Side-chain preferences of a minibinder against a viral transglycosylase SLT domain protein

The target is a viral protein containing a transglycosylase SLT domain, and the sequence used here may represent only one domain of it. The site is a largely helical surface on which leucines and methionines lie among charged and polar side chains. The binder is a miniprotein of 64 residues with three helices.

Target sequence: MLKKICITLLLAVSSVSVNAAPSSLELNDDQLYVVNRAYELGQNMDYGMTFAAIALTESEAGENLVNNVSGDYGVFQNNLKYTVRGLEKKLGYKMTAKQVRDLKKGLIENMELSASMTEMNLKYWQEVHGKKSWSKIVASYNAGFNYRGTDGQTYLAKVKANMRKLQNCDCIEQ

Starting binder sequence: MRELKKKIIPLLKQSLKDVKTGNSPIFYANPAFSRRKRGGKVSDELEPIINILKLAIEAFEKAL

Folding the sequences together gives this model.
Amino acid sequence: MLKKICITLLLAVSSVSVNAAPSSLELNDDQLYVVNRAYELGQNMDYGMTFAAIALTESEAGENLVNNVSGDYGVFQNNLKYTVRGLEKKLGYKMTAKQVRDLKKGLIENMELSASMTEMNLKYWQEVHGKKSWSKIVASYNAGFNYRGTDGQTYLAKVKANMRKLQNCDCIEQ
Amino acid sequence: MRELKKKIIPLLKQSLKDVKTGNSPIFYANPAFSRRKRGGKVSDELEPIINILKLAIEAFEKAL
Repeated sequence: MLKKICITLLLAVSSVSVNAAPSSLELNDDQLYVVNRAYELGQNMDYGMTFAAIALTESEAGENLVNNVSGDYGVFQNNLKYTVRGLEKKLGYKMTAKQVRDLKKGLIENMELSASMTEMNLKYWQEVHGKKSWSKIVASYNAGFNYRGTDGQTYLAKVKANMRKLQNCDCIEQ
Repeated sequence: MRELKKKIIPLLKQSLKDVKTGNSPIFYANPAFSRRKRGGKVSDELEPIINILKLAIEAFEKAL
């Protein structure tokens, strides 16, 4: 009887500690949709939390979809030129100017397309670095082969911090 | 590699179906238009997205 009571009390305390973790991350309804959808889409390659964190890092979970300076578009900030190159290699022919404009619009407006291009990109870096080299893979999503440089390492740190914030805010459905 | 392409192709085909039937959220570049707000005629605004989803499906299918 005494051991059952102690075990029950310990489990209750554990539940309180899970609830009590303070989180500074406050997402609106649209951002909550985006991080949960990014999690679901990332499960294609077992990168659910990675996709959610990249979406938060790149676009503020859909709040900032357009970077015309860098040519990055959508929830995952897909680079237009690199995405065109990747698609042309698969197609076996060059895309027209209209098809490139349609791609830009699709990357901005369709998460499933943007996520598919992100998966194609991350799978390339998995091949380059090996599947277990998560940090190099994520840094390369931003900086390519220059992943060791300041930009790649700063990006990696932001993604790691956003993963911790997402874990702490209880924002992702189990 | 073939496993990845198999997972992407069904995803893009489902997205194409959802866009055509009005069951997909659409994000606009203009912050005044959320995924729940759309301007203009749906078919005219969606045609570029439909076209590029079809092209992406073609690209991944050719790589099989």

All structures and outcomes described here are computed, and none has been confirmed by experiment. Each variant is made from the baseline, the best design up to that point, and is compared with it. Substitutions always refer to the binder.

The first variant is L11R, in helix 1, where the leucine rests against target L41 and E112. The substitution is predicted to be neutral. Arginine keeps both contacts, hydrogen-bonds to the target's L41 backbone and S116, and forms a salt bridge with E119. Binder F27 and I52 lose contacts elsewhere, which may offset these gains, and the starting design remains the baseline.

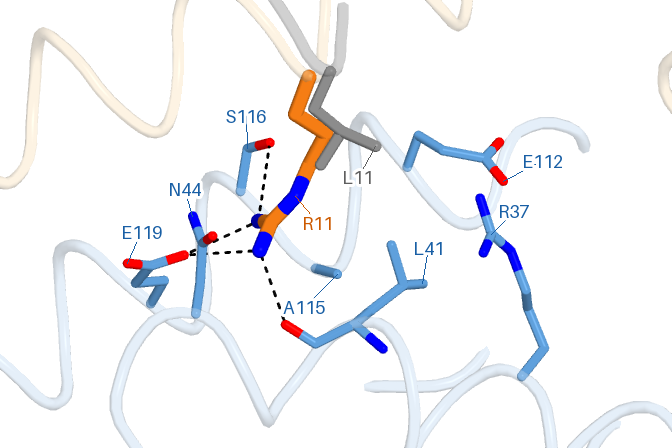
L11R near target L41, E112, S116 and E119, with the old side chain in gray, the new one in orange and target residues in blue. In every panel, a dashed line is a polar contact in that particular model; the text follows the consensus of the predictions, so the two can differ.

I26K/R35K/R38Y alters helix 2, where I26 lies against target E109, R35 grazes D30 and R38 has no stable partner. The variant scores level with the baseline and is not retained. The pose shifts, bringing K26 to target Y33 and Y38 to I108, while binder F27 loses its backbone hydrogen bond to E109. The helix appears to trade one set of contacts for another.

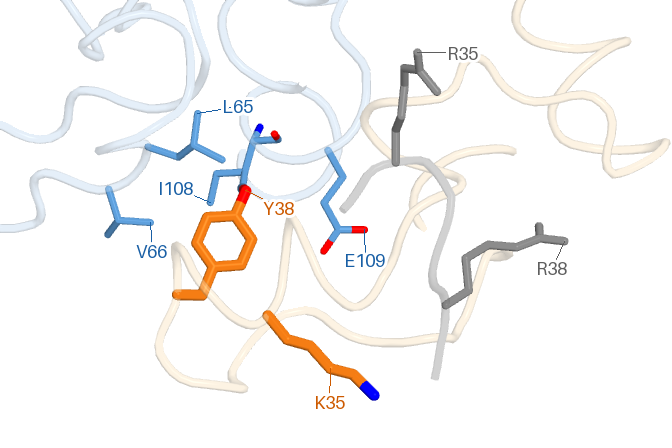
R38Y and R35K near target L65, V66, I108 and E109, with the old binder laid onto the new pose.

In K5L/S34D/L55K, K5 has no lasting contact, S34 only brushes target D30, and L55 in helix 3 sits against L91, M95 and Q99. The combination is predicted to be strongly deleterious, and no reliable complex is obtained. A charge placed against the target's leucine and methionine is a plausible cause, although an aspartate near D30 could also contribute.

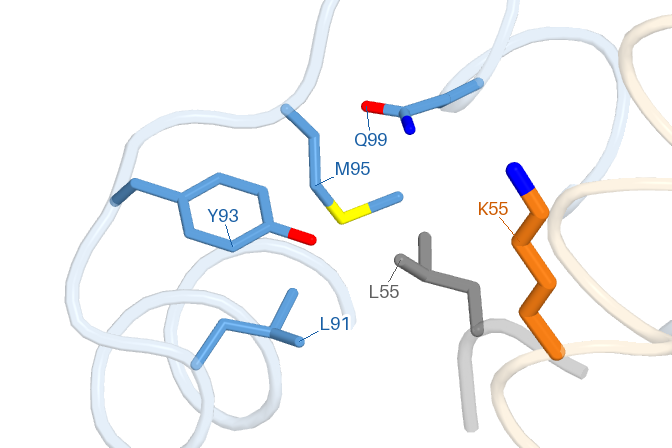
L55K beside target L91, Y93, M95 and Q99, with the variant laid onto the earlier design's pose.

L4Y/I8H/I52H replaces L4, which contacts target E119 and K123, I8, which also meets E119, and I52, which lies against D102, L103 and L113. The variant scores far below the baseline, with no dependable placement on the target. Polar rings may fit poorly where aliphatic side chains packed, but the effects on helices 1 and 3 cannot be separated.

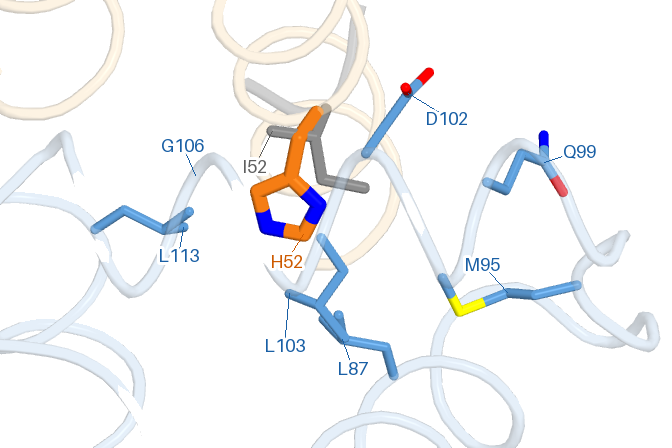
I52H among target L87, D102, L103, G106 and L113.

N23K changes a loop residue that makes no consistent contact with the target. It is predicted to be harmless but brings no advantage, so the baseline stands. The lysine also stays clear of the target, which probably explains the tolerance.

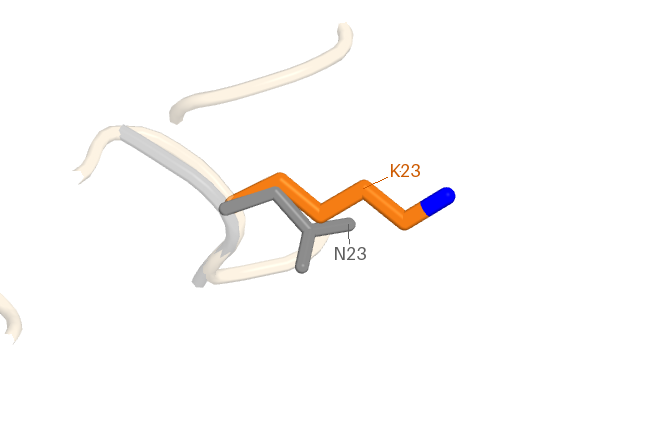
N23K, with no target residue close enough to be drawn.

P25M/A29E/I52N affects P25, which rests on target Y33, A29, which skims V66 and I108, and I52 at target D102, L103 and L113. The modelled interface deteriorates severely, leaving the binder's position uncertain. Asparagine would leave the target's leucines without a nonpolar partner, as histidine may have done, though the helix 2 substitutions could share responsibility.

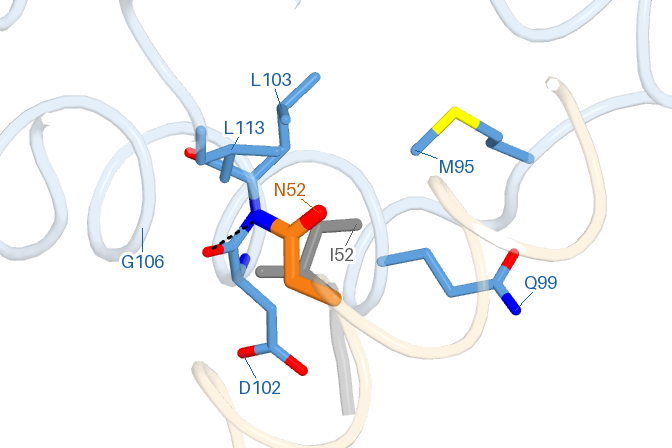
I52N near target D102, L103, G106 and L113.

In L4F/L12D/F60W, the original L4 touches target E119 and K123, L12 touches L113 and S116, and F60 spans K90, M117 and M120. The set is predicted to be very harmful. In a shifted pose, neither F4 nor D12 holds a contact, binder K7 and I8 lose theirs, and W60 retains only M120. Helix 1 seems to disengage, perhaps because aspartate is costly to bury against a leucine.

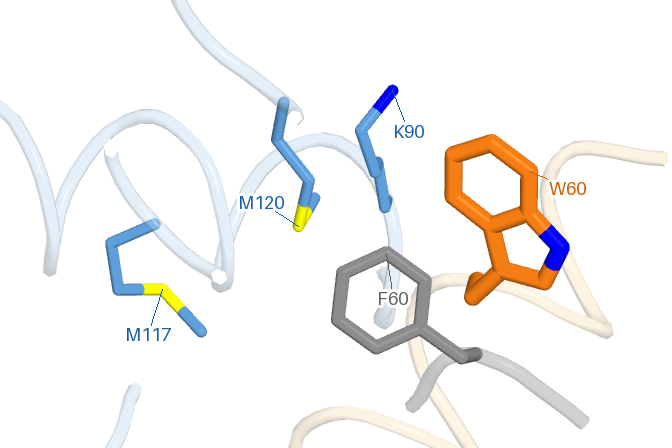
F60W beside target K90, M117 and M120.

F27Y adds a hydroxyl to a helix 2 ring that contacts target Y33, V34, L65, E109 and M111, at a residue that also shares a backbone hydrogen bond with E109. The change is predicted to be neutral and is not kept. Tyrosine touches only target V34 and G62, suggesting that the original arrangement of this ring is not essential.

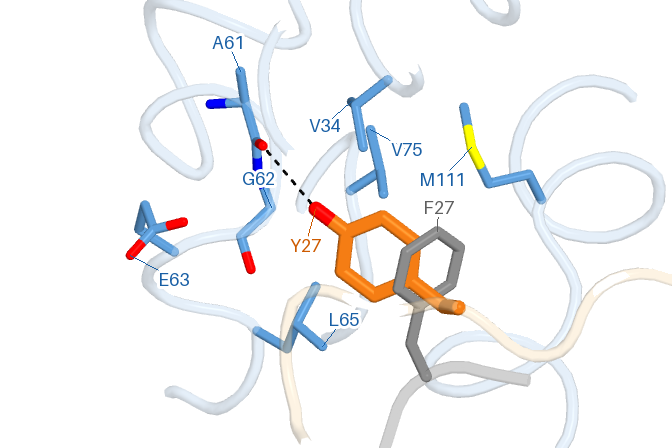
F27Y among target V34, G62, L65, V75 and M111.

K5I/Y28K/S34V involves peripheral residues: K5 has no regular partner, Y28 lightly touches target L65, I108 and E109, and S34 grazes D30. The modelled interface improves, and the variant becomes the baseline. I5 now lies on target M120, binder M1 reaches M120 and K123, and L4 gains N44, although L12 and L53 lose L113. As K28 and V34 make no stable contact, added nonpolar packing at the start of helix 1 is the likeliest explanation, but no variant isolates it.

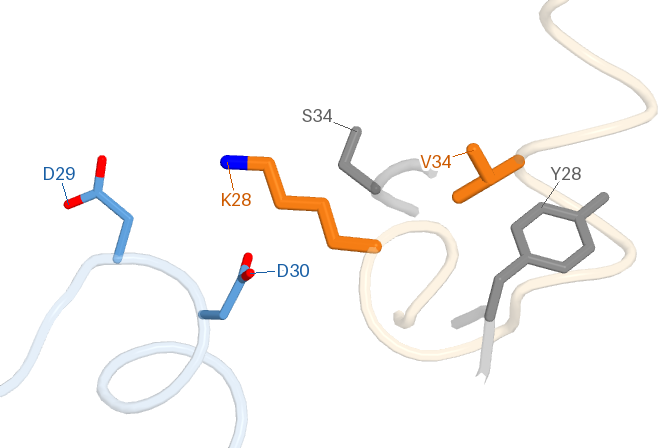
Y28K and S34V with target D29 and D30, the old binder laid onto the new pose.

S15D/A56L/F60N replaces S15, which hydrogen-bonds to target N110 and E112, A56, which just reaches L87 and L113, and F60, which covers K90, S116, M117 and M120. It scores far below the new baseline. L56 packs against target L87 and M117, and N60 hydrogen-bonds to K90, but D15 has no lasting partner and binder M1 loses its contacts. Repulsion between D15 and target E112, and removal of the ring from the methionines, probably outweigh the gains.

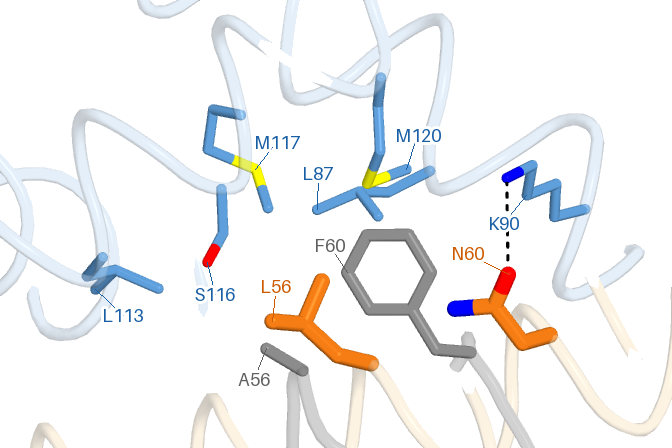
F60N and A56L near target L87, K90, M117 and M120.

L53Q changes a helix 3 leucine that lies against target N110. It is predicted to be deleterious. Glutamine forms a hydrogen bond to N110, but binder I52 loses target L113 and S15 loses its bond to E112. The new bond apparently does not compensate for the lost nonpolar surface and disturbed neighbours.

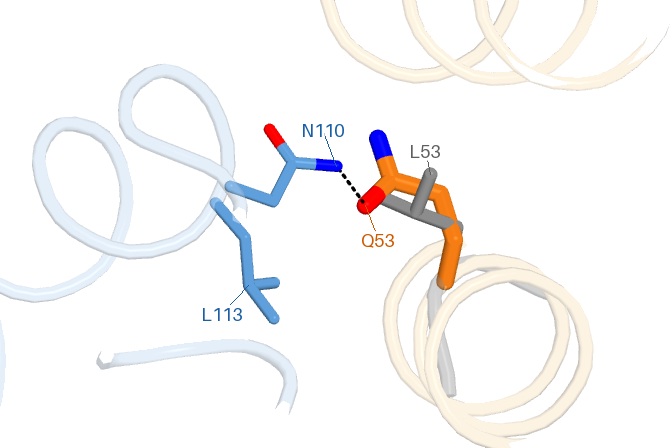
L53Q beside target N110 and L113.

L53F/L55E/K62A alters the same leucine at target N110, together with L55, which meets L91, M95 and Q99, and K62, which rests on L91 and hydrogen-bonds to its backbone. The modelled interface deteriorates sharply, and no credible pose emerges. Both charges tried at position 55 thus accompany a large loss, consistent with a need for nonpolar packing, although added bulk at 53 or the shortened side chain at 62 may also matter.

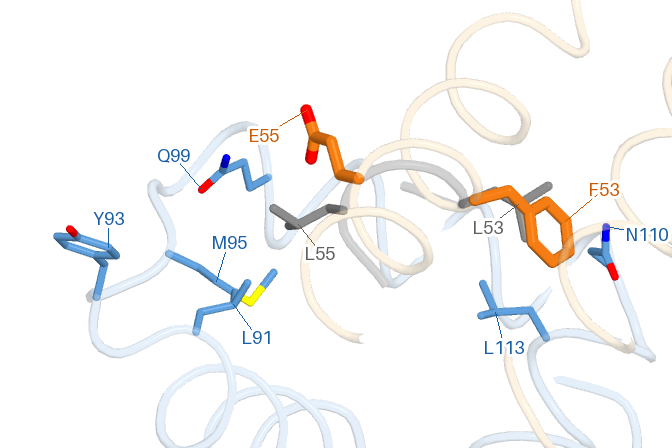
L55E and L53F near target L91, M95, Q99, N110 and L113.

In I26M/I52E/E58D, I26 makes only glancing contacts around target Y33 and E109, I52 sits against D102, L103 and L113, and E58 touches L91 and hydrogen-bonds to Y93. The variant is predicted to be highly deleterious and cannot be docked with confidence. Glutamate at 52 would face both leucines and the like charge of target D102, while aspartate at 58 may be too short to reach Y93.

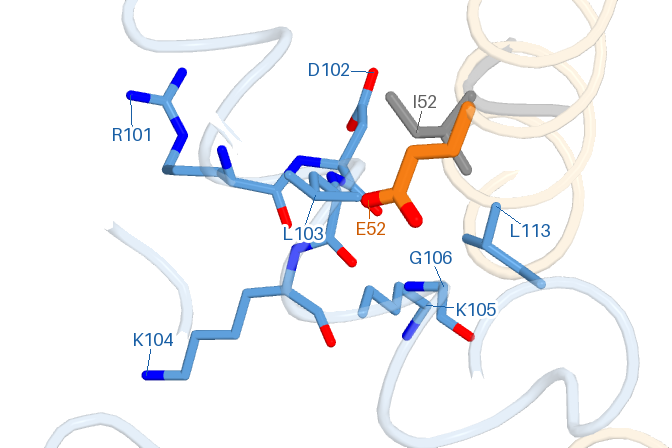
I52E near target D102, L103, K105 and L113, with the variant laid onto the earlier design's pose.

I49L exchanges a helix 3 isoleucine, lying against target K105 and E109, for its isomer. The substitution is predicted to be beneficial and is carried forward. Leucine contacts target N110 instead, binder F27 regains its backbone bond to E109, and K28 forms a salt bridge with E109, despite also approaching the like charge of K105. The gain may come from how helix 2 settles in this particular sequence more than from leucine itself.

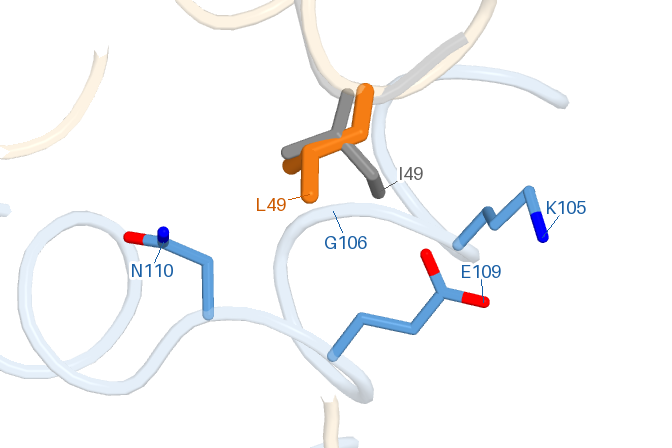
I49L beside target K105, G106, E109 and N110.

I26E/R35K/L49I changes I26, now packed against target E109, the non-contacting R35, and L49 at target N110. The variant scores below the baseline. I49 returns to target K105 and E109, E26 only brushes Y33, and binder F27 loses target V34 and E109. Repulsion between E26 and target E109 could displace helix 2, though the reversal at 49 may also contribute.

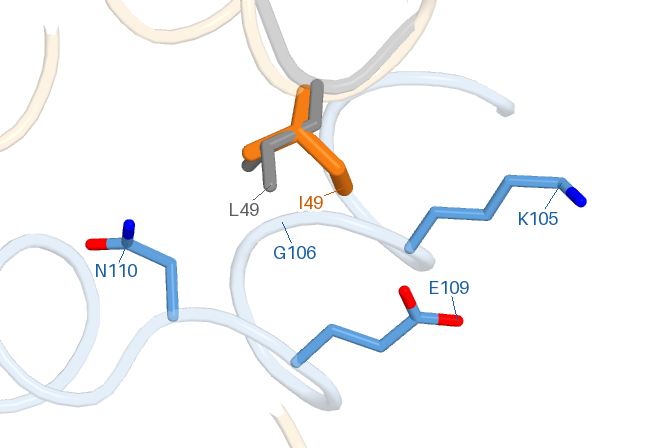
L49I next to target K105, G106, E109 and N110.

L12T/E58Y/F60Q replaces L12, which lies on target E112 and S116, E58, which engages L91 and Y93, and F60, which covers K90, S116, M117 and M120. The combination is predicted to be severely harmful, with no trustworthy bound arrangement. It removes nonpolar surface from both helices 1 and 3, a likely cause, and also takes away the carboxylate that bonded to target Y93.

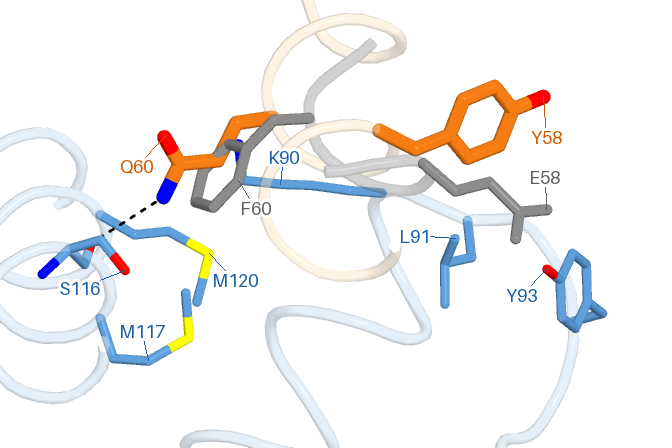
F60Q and E58Y near target K90, L91, Y93, M117 and M120.

In F27W/P48Y/I52H, F27 contacts target Y33, V34, E109 and M111, P48 rests on D102 and K105, and I52 meets D102 and L103. The variant scores far below the baseline and yields no convincing complex. The larger rings may crowd the interface, and polarity at 52 again coincides with a large loss.

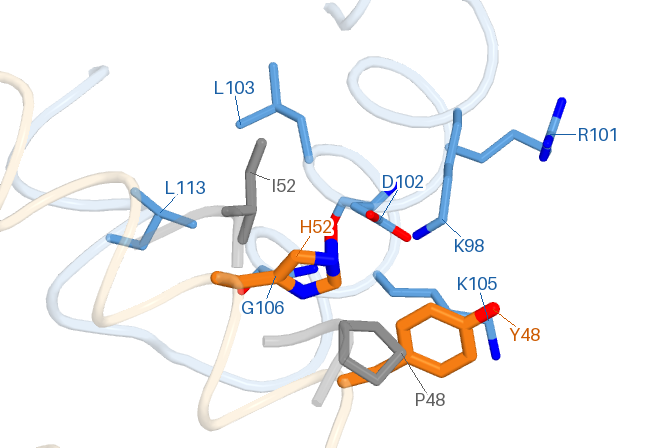
I52H and P48Y near target D102, L103, K105 and L113.

P31R/E47D/L49I changes P31 in helix 2 and E47 in helix 3, neither in steady contact, along with L49 at target N110. The modelled interface improves, and the variant becomes the baseline. R31 forms a salt bridge with target E109, I49 touches K105 and N110, and D47 remains unengaged. Helix 2 rearranges, with binder A29 meeting target Y33 in place of P25 and F27, and I26 moving to target R37. The salt bridge and the removal of a proline from the helix are plausible causes, although neither is tested alone.

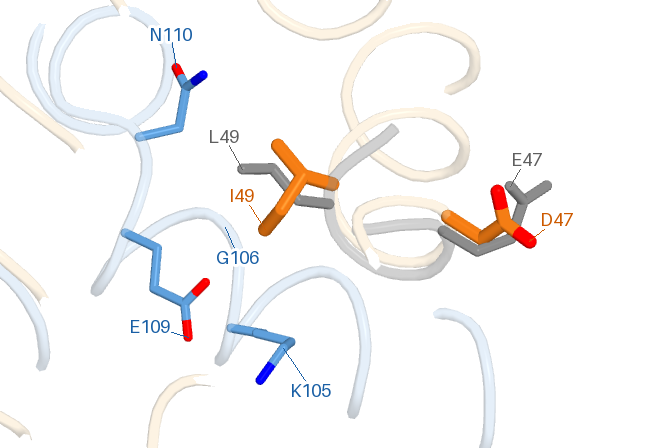
L49I and E47D with target K105, G106, E109 and N110.

This last variant is the best design overall, scoring far above the start with a confidently predicted interface. It carries K5I/Y28K/P31R/S34V/E47D, position 49 having returned to isoleucine.

Final binder sequence: MRELIKKIIPLLKQSLKDVKTGNSPIFKANRAFVRRKRGGKVSDELDPIINILKLAIEAFEKAL

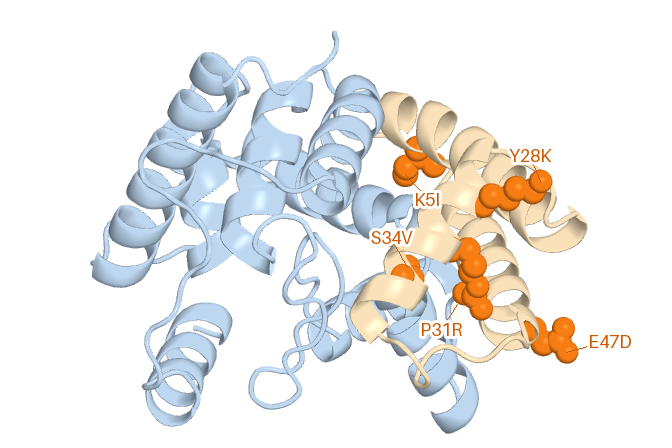
The final complex, with the target in pale blue, the binder in pale orange and side chains that differ from the start as orange spheres.

Taken together, the predictions favor nonpolar packing from helices 1 and 3. In helix 1, binder L4, I5, I8 and L12 cover the target surface from E112 to K123, including M120, while the small, uncharged S15 hydrogen-bonds to N110 and E112. Position 11 accepts leucine or arginine. In helix 3, the favored side chains are aliphatic at 52, against target L103 and L113, at 53, against N110, and at 55, against L91 and M95, with phenylalanine at 60 over M117 and M120. Binder E58 and K62 add hydrogen bonds to target Y93 and the L91 backbone, and position 49 can be leucine or isoleucine depending on context.

Helix 2 appears more adaptable. In the final model, binder F33 occupies the patch around target Y33, V34, L65 and M111 that F27 first held, and basic residues complement the target's acids: binder R31 pairs with E109, R36 with D30, and K37 with D30 and E63.

The predictions disfavor polar or charged side chains at binder positions 12, 52, 53, 55 and 60, and acidic ones at 15 and 26, near target E112 and E109. Of these warnings, only that at 53 rests on a single substitution, and the rest are inferred from combinations. A new hydrogen bond or salt bridge is not in itself enough, and the models generally favor those added without sacrificing existing nonpolar packing.